The target is a DUF302 domain-containing protein from Desulfovibrio.

Target sequence: MKNDHPTSQKPVQQTNSPYAGIRILPVKDVALARKEIEHWLAEKGIQIFCIVDHAANAVSQNMFQPPATVIIFGNPAVGTPLMAECPLMALELPLRVLVYEDNAGLAWLAYHDPMQQAAALGVNPEHTSLKQMRDLLKALEQAVAVK

Starting binder sequence: DEREEIELLIEDTEERIETVEALLPNVIEQLARPRRGRPDDDDDEEAKELRKQIRRMERYLPRLRRKLAAYAALQ

The two are predicted to dock like this:
């Protein structure tokens, strides 16, 4: 089973769990997923602010890292009202997704659930911008993840 | 289309192979260089990290080569 990540990683009620509020889904390949995400965002008119290629950065230091690429994207029209309500949300925005290879060579998409990030900061869960961000990330994952 | 996806995968895999093939001897040379002045537990930590990276690359490179061969067979 391709997404047979450890069931021992099912959420337990631990505040320091790295998997709390992180969605992880299989993709075919990191390079392909990156191209698909860039294309999908462009079709939606969503700006990519930055792409962080950790593998290339490691090479610049004579170090090795399997592919791990963060795509940072968003729409200021959506994020600005949220940061006006809670300035600390600027720490969690713009939205970002990670495409990476694990140590077994399997490729994954991962991202933080914005509803949980915002809840930790006391933001109203019914804020329109939060719902838009959640819906955008779900649509992106549905477009790219292996079914 | 699927042909464009396969071409991307081939090109990406070839680039990754070339990167690791260039990087591996550099890290091996770095491990082999003498470390002056401080043969203590801290020196051991640098060498341990370098050996770890070498082992990761040595396992990773054959995987990339098999991947490339599999993609090339789909053309």
């Amino acid at each position: 089973m391709k997404n047979d990540h450890p069931t021992s990683q099912k959420p337990v009620q631990q505040t320091n769990s790295p998997y709390a509020g992180i969605r992880i889904l299989p993709v075919k390949d990191v390079a392909l997923a990156r191209k698909e995400i860039e294309h999908w965002l462009a079709e939606k008119g969503i700006q990519i602010f930055c792409i962080v290629d950790h593998a290339a950065n490691a090479v610049s230091q004579n170090m090795f890292q399997p592919p791990a690429t963060v795509i940072i994207f968003g729409n200021p029209a959506v994020g600005t009202p949220l940061m006006a309500e809670c300035p600390l949300m600027a720490l969690e925005l713009p939205l970002r997704v990670l495409v990476y290879e694990d140590n077994a060579g399997l490729a994954w998409l991962a991202y933080h659930d914005p509803m949980q990030q915002a809840a930790a900061l006391g933001v109203n869960p019914e804020h329109t911008s939060l719902k838009q961000m959640r819906d955008l990330l779900k649509a992106l994952e549905q477009a790219v993840a292996v079914k | 289309d699927e042909r464009e996806e396969i071409e991307l995968l081939i090109e990406d895999t070839e680039e990754r192979i070339e990167t690791v093939e260039a990087l591996l001897p550099n890290v091996i040379e770095q491990l082999a260089r003498p470390r002056r002045g401080r043969p203590d537990d801290d020196d051991d930590e640098e060498a341990k990290e370098l050996r770890k990276q070498i082992r990761r690359m040595e396992r990773y490179l054959p995987r990339l080569r098999r991947k490339l061969a599999a993609y090339a067979a789909l053309q």

All structures and binding outcomes here were predicted, with no affinity measurements behind them.

The starting binder was the first parent, the design to beat, and swaps were kept only when they improved on the parent. The first variant was M57V/Y60V/R63Q. On the binder's second helix, Met57 and Tyr60 lay against target Phe64, Tyr60 hydrogen-bonded to target Glu101, and Arg63 bonded to the backbone of target Asn103. Predicted binding was weaker. Both valines still reached Phe64, but the Glu101 bond disappeared and Gln63 found no lasting partner, so shorter side chains may have loosened this edge.

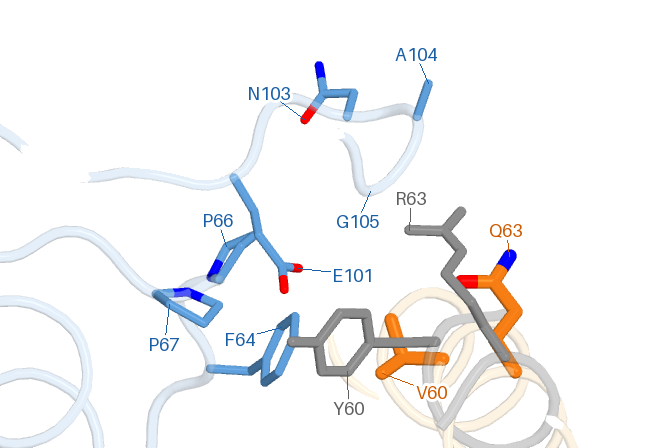
Y60V and R63Q near target Phe64, Glu101 and Asn103, with old side chains gray, new ones orange and target residues blue. Only one of the repeated predictions is pictured each time, with dashes for its possible hydrogen bonds; the text follows the consensus of the predictions, so the two can differ.

Next came R16W/N26Y/Q53V. Binder Arg16, on the first helix, touched target Pro67 and formed a salt bridge with Glu101. Binder Asn26 grazed target Asn62, while Gln53 touched target Met63 and hydrogen-bonded to the Phe64 backbone. The modelled interaction got weaker. Trp16 spread across target Ala55, Val59, Phe64 and Pro67, and Tyr26 bonded to Asn62. Valine's side chain cannot hydrogen-bond, however, and losing the Gln53 bond may have outweighed those gains.

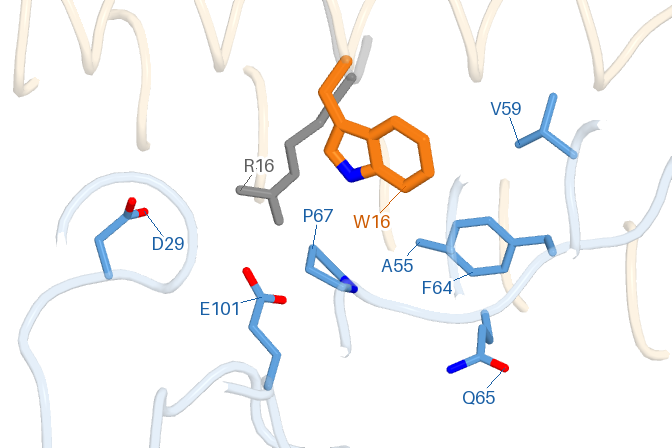
R16W beside target Ala55, Val59, Phe64, Pro67 and Glu101.

L8I/R16L/Y60K changed binder Leu8, which rested on target Leu32 and Lys35, along with both Arg16 and Tyr60, partners of target Glu101. It was predicted to diminish binding greatly. Ile8 kept its neighbors, Leu16 retained Pro67, and Lys60 paired with Glu101, but binder Thr19 and Arg56 lost packing. A salt bridge was perhaps a poor replacement for tyrosine's ring beside target Phe64.

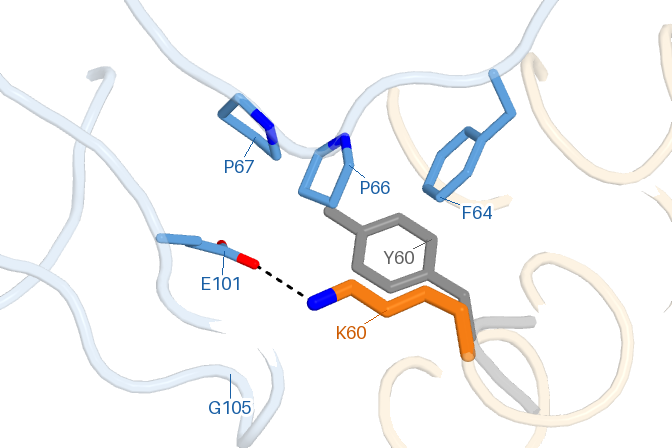
Y60K near target Phe64 and Glu101.

In V27R/E49A/R63F, the binder's Val27 and Glu49 had only brushed target Asn62 and Met63, respectively, while Arg63 engaged target Asn103 and Gly105. Predicted binding was essentially unchanged, and the parent stayed. Arg27 bonded to the Asn62 backbone, Ala49 made no lasting contact, and Phe63 lay on Gly105. The hydrogen bond from Arg63 and the salt bridge from Arg16 both vanished, suggesting that they were dispensable or compensated for.

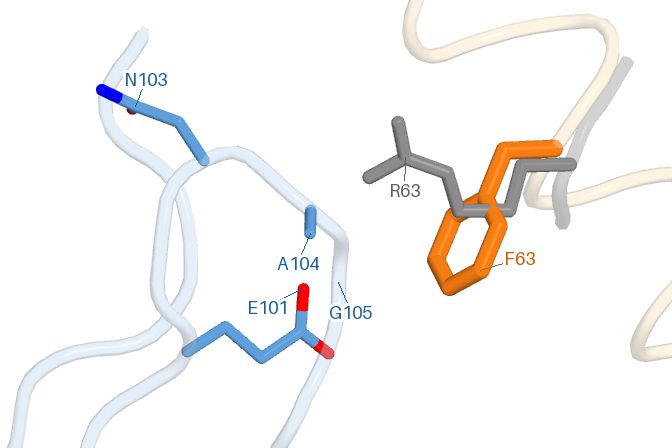
R63F beside target Glu101, Asn103, Ala104 and Gly105.

E5W/D12I/V20L altered the first helix. Binder Glu5 touched target Leu32 near the like-charged Glu36, Asp12 touched target Ala31 near the like-charged Asp29, and Val20 met target Phe64. The modelled interaction became far weaker. No reliable binding pose emerged, leaving no contacts to explain why. Removing apparent charge repulsion was not enough, perhaps because the bulkier replacements fitted poorly.

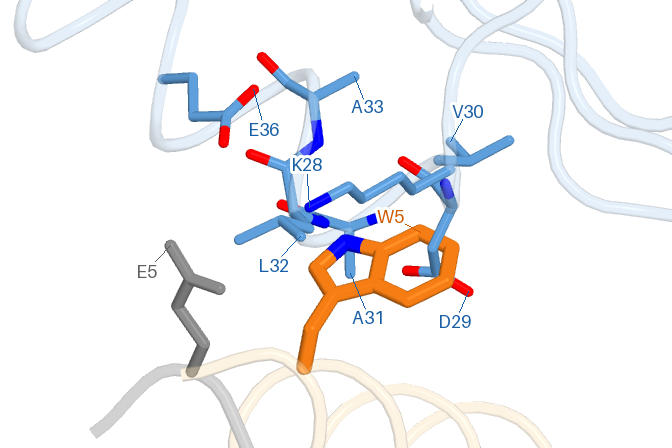
E5W near target Lys28, Leu32 and Glu36, with the variant overlaid on the parent's pose.

Q53L/M57F/R63V replaced the binder's Gln53 and Met57, both at target Phe64, and Arg63, at target Asn103 and Gly105. Predicted binding was much weaker. Leu53 touched target Met63 without the backbone bond, Phe57 stayed on Phe64, and Val63 only skimmed its loop. Binder Leu23 also lost Phe64, so the larger ring at 57 may have disturbed packing while polar anchors were removed.

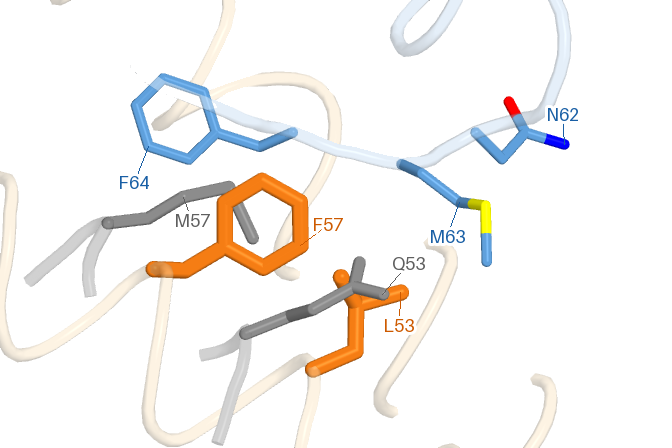
Q53L and M57F beside target Asn62, Met63 and Phe64.

R16W/P25G/E49F revisited binder Arg16, the neighbor of target Pro67 and Glu101. Binder Pro25 had no steady contact, and Glu49 just reached target Met63. The swaps were predicted to boost binding, and this variant became the parent. Trp16 covered target Ala55, Val59 and Pro67, Phe49 settled on Met63, and Gly25 stayed clear of the target. Binder Glu5 also gained a salt bridge to target Lys28. Added nonpolar packing probably helped, although no swap was isolated. Unlike the earlier Trp16 variant, this one retained Gln53.

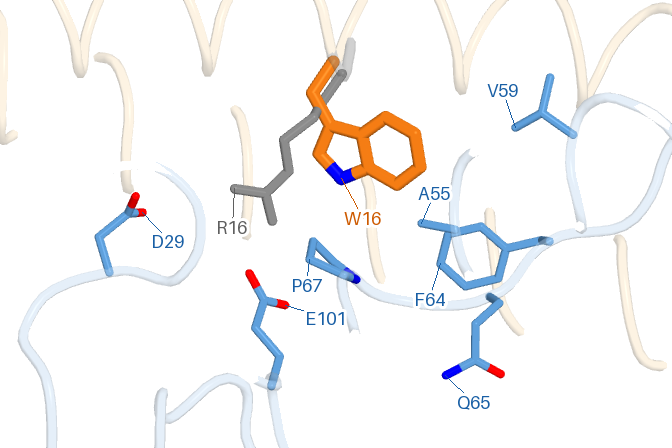
R16W near target Ala55, Val59, Phe64, Pro67 and Glu101.

E5Q/Q30A/Q53E followed. In the new parent, binder Glu5 paired with target Lys28, Gln30 hydrogen-bonded to target Asn62, and Gln53 bonded to the Phe64 backbone. Predicted binding weakened sharply. The binder shifted, and none of the new residues held a steady contact. Glutamate lacks glutamine's hydrogen-bond donor and Gln5 lacks a charge, so several polar restraints may have failed together.

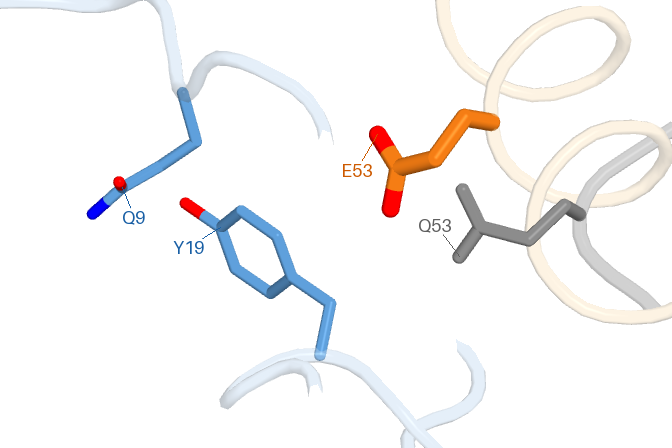
Q53E with target Gln9 and Tyr19, the parent overlaid on the variant's pose.

With L9F/T19L/Y71T, the binder exchanged Leu9, which lay against target Asp29, Thr19, against target Val59, and Tyr71, just within reach of Asp29. The modelled interaction got much weaker. There was no trustworthy pose to inspect, so crowding from the larger residues at 9 and 19 was only a possible cause.

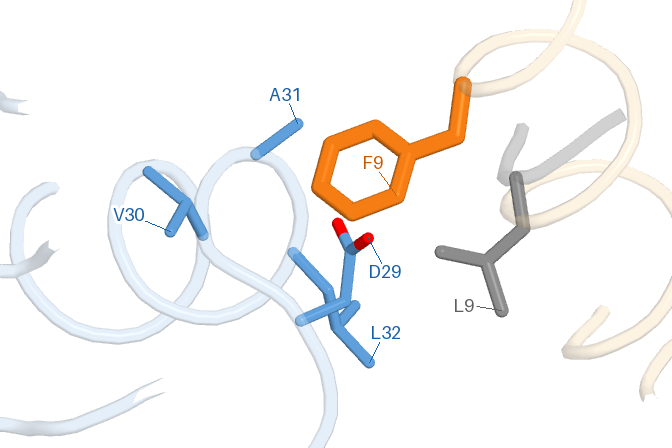
L9F near target Asp29, Ala31 and Leu32, with the variant overlaid on the parent's pose.

D12W/W16Y/R56M changed binder Asp12, beside target Asp29 and Ala31, Trp16, on the nonpolar patch around target Val59, and Arg56, bonded to the backbone of target Phe64. Binding was predicted to diminish steeply. The variant could not be placed with confidence. Both replacements of Asp12 had been bulky and hydrophobic and had shared this fate, hinting at limited room, though neither came alone.

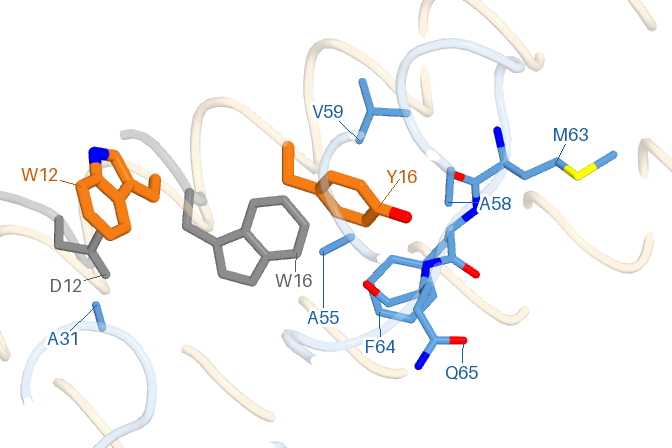
W16Y and D12W near target Ala31, Ala55 and Val59, with the variant overlaid on the parent's pose.

The next variant, L8D/Q53A/R63K, swapped binder Leu8, on target Leu32 and Lys35, and the backbone-bonding Gln53 and Arg63, at target Phe64 and Asn103. Predicted binding was far weaker. No dependable pose was found. Aspartate would bring a charge against Leu32, and alanine could not reproduce the Gln53 bond, making these likelier causes than the conservative lysine swap.

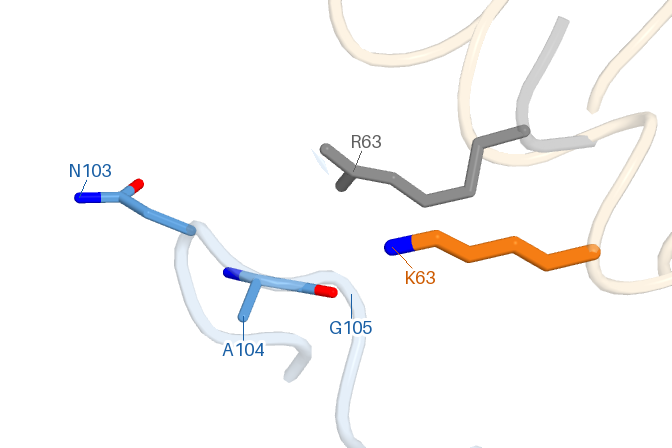
R63K near target Asn103, Ala104 and Gly105, with the variant overlaid on the parent's pose.

E5Q/L23D/Q53L involved binder Leu23, nestled against target Asn62, Met63 and Phe64, as well as Glu5 at target Lys28 and Gln53 at Phe64. The modelled interaction weakened greatly. Gln5 kept target Leu32 but lost the salt bridge, and Asp23 and Leu53 only grazed the loop. A short, charged aspartate probably suited this largely nonpolar spot poorly, compounding the missing Gln53 bond.

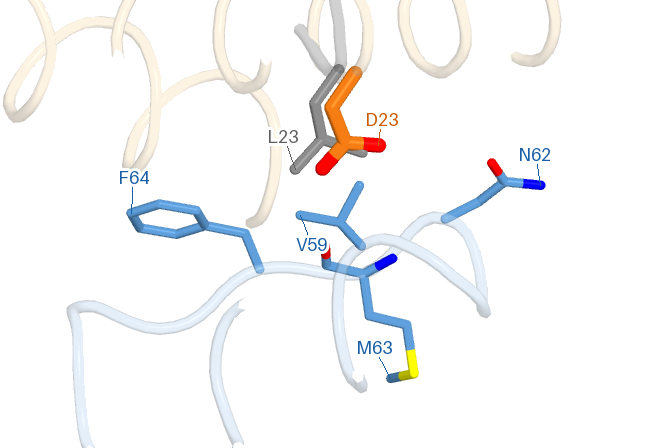
L23D beside target Val59, Asn62, Met63 and Phe64.

In E5I/L23M/F49H, the outgoing binder residues were Glu5, at target Lys28 and Leu32, Leu23, on the target's Asn62 to Phe64 stretch, and Phe49, on Met63. These swaps were predicted to diminish binding heavily. Met23 kept its neighbors and added target Val59, and His49 still touched Met63, but Ile5 scarcely reached Leu32. Losing the Lys28 salt bridge may have mattered, although the contacts did not fully explain so large a drop.

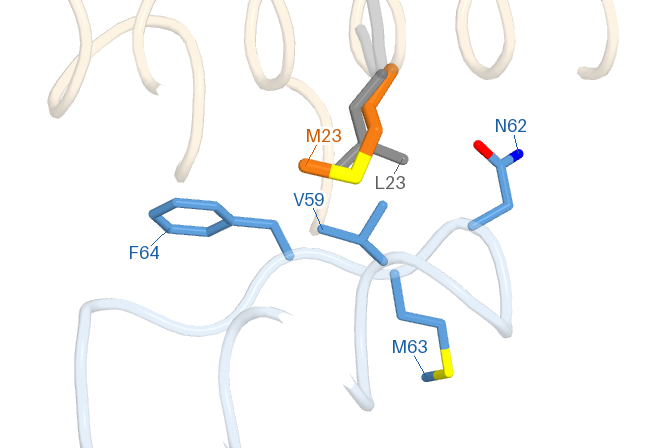
L23M beside target Val59, Asn62, Met63 and Phe64.

L8M/L23Q/K67E replaced binder Leu8 and Leu23, at target Leu32 and Phe64 respectively, and Lys67, which formed salt bridges with target Asp29 and Glu101. Predicted binding was much weaker. The pose was too uncertain to read. Reversing the charge between acidic residues would be expected to cause repulsion, and polar Gln23 may have added to the cost.

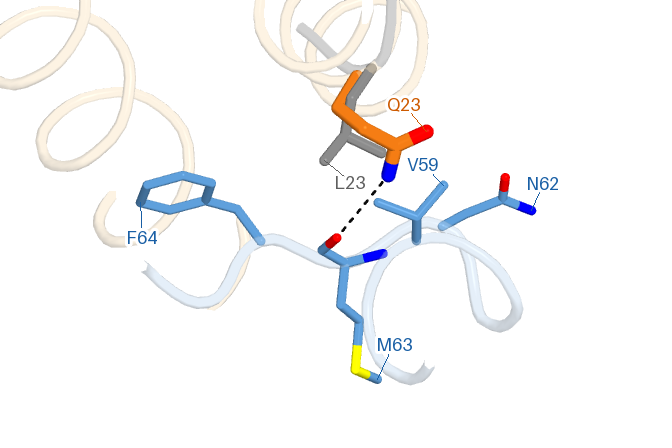
L23Q beside target Val59, Asn62, Met63 and Phe64.

V20A/L23F/Y71T altered binder Val20 and Leu23, both against target Phe64, and Tyr71, on the fringe of target Asp29. The modelled interaction got far weaker. Again no convincing pose emerged. Shrinking one neighbor of Phe64 while enlarging another may have spoiled the fit around its ring.

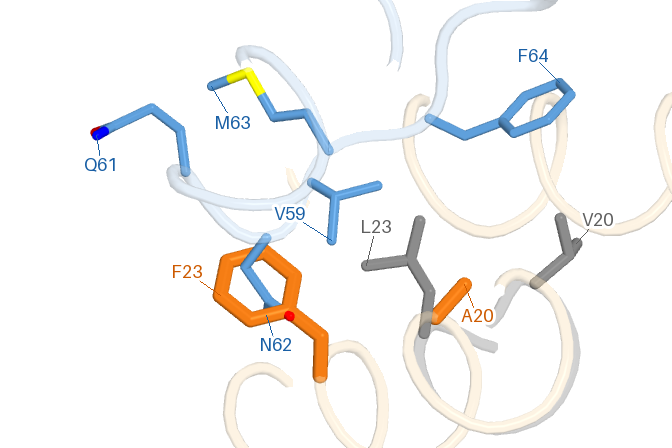
L23F and V20A near target Val59, Asn62 and Phe64, with the variant overlaid on the parent's pose.

V20A/R63W/K67S changed binder Val20, on target Phe64, Arg63, at target Asn103 and Gly105, and Lys67, between target Asp29 and Glu101. Predicted binding weakened markedly. Trp63 still lay on Gly105, but Ala20 and Ser67 had no steady partners. Since an aromatic residue at 63 had been tolerated earlier, the lost Phe64 packing and salt bridges were the likelier causes.

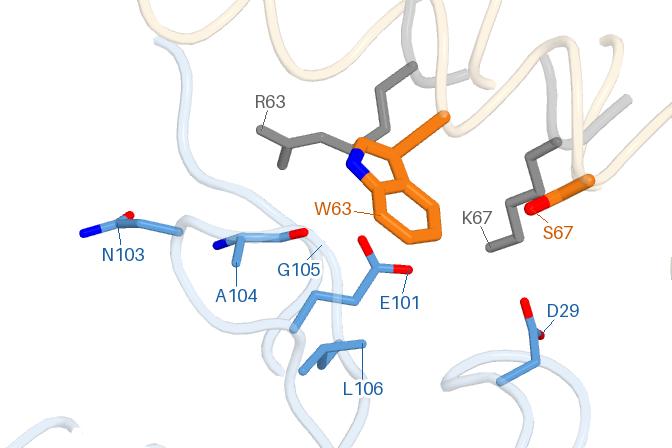
R63W and K67S near target Asp29, Glu101, Asn103 and Gly105.

L8F/R56Q/M57I exchanged binder Leu8, on target Leu32 and Lys35, and Arg56 and Met57, both on target Phe64, where Arg56 also bonded to the backbone. The modelled interaction got stronger, and the swaps were kept. Phe8 extended onto target Ala31, which binder Asp12 no longer touched, and binder Leu9 gained Leu32. Gln56 and Ile57 stayed on Phe64, though the bond from position 56 was lost. Broader nonpolar coverage of the target helix plausibly helped, but the swaps' contributions could not be separated.

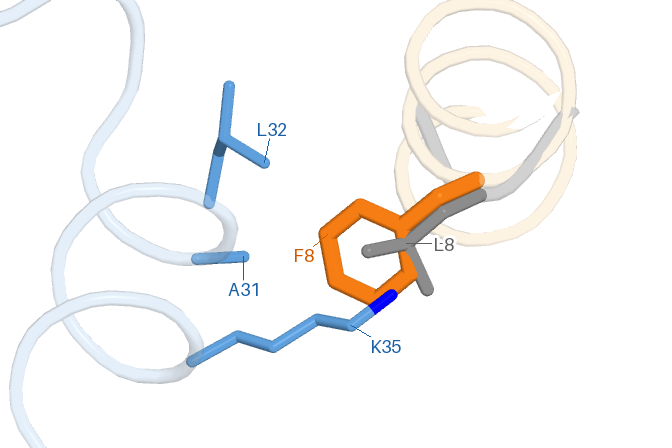
L8F beside target Ala31, Leu32 and Lys35.

That variant was the best design overall, carrying L8F/R16W/P25G/E49F/R56Q/M57I relative to the start, with stronger predicted binding and a confidently modelled interface.

Final binder sequence: DEREEIEFLIEDTEEWIETVEALLGNVIEQLARPRRGRPDDDDDEEAKFLRKQIRQIERYLPRLRRKLAAYAALQ

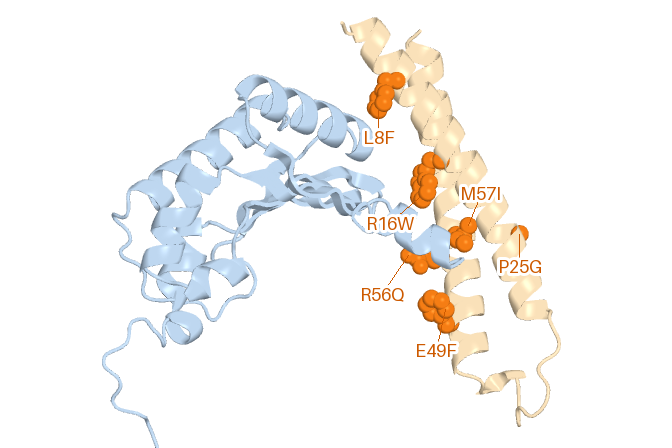
The final complex, with the target pale blue, the binder pale orange and side chains that differ from the start as orange spheres.

Taken together, the predictions favored a binder that enclosed target Phe64 with Val20, Leu23, Ile57 and Tyr60, joined by Gln56 and the backbone-bonding Gln53. Around that center they favored aromatic side chains on nonpolar patches: Phe8 on target Ala31 and Leu32, Trp16 on target Ala55, Val59 and Pro67, and Phe49 on target Met63. They also favored complementary charges, with binder Lys67 between target Asp29 and Glu101 and binder Glu5 beside target Lys28.

Every variant that replaced binder Glu5, Asp12, Val20, Leu23, Gln53, Tyr60 or Lys67 had weaker predicted binding, though always alongside other swaps. The predictions therefore argued against acidic residues at binder positions 8, 23 and 67, against bulky hydrophobic ones at 5 and 12, and against giving up the hydrogen bond from Gln53 or the close fit around target Phe64.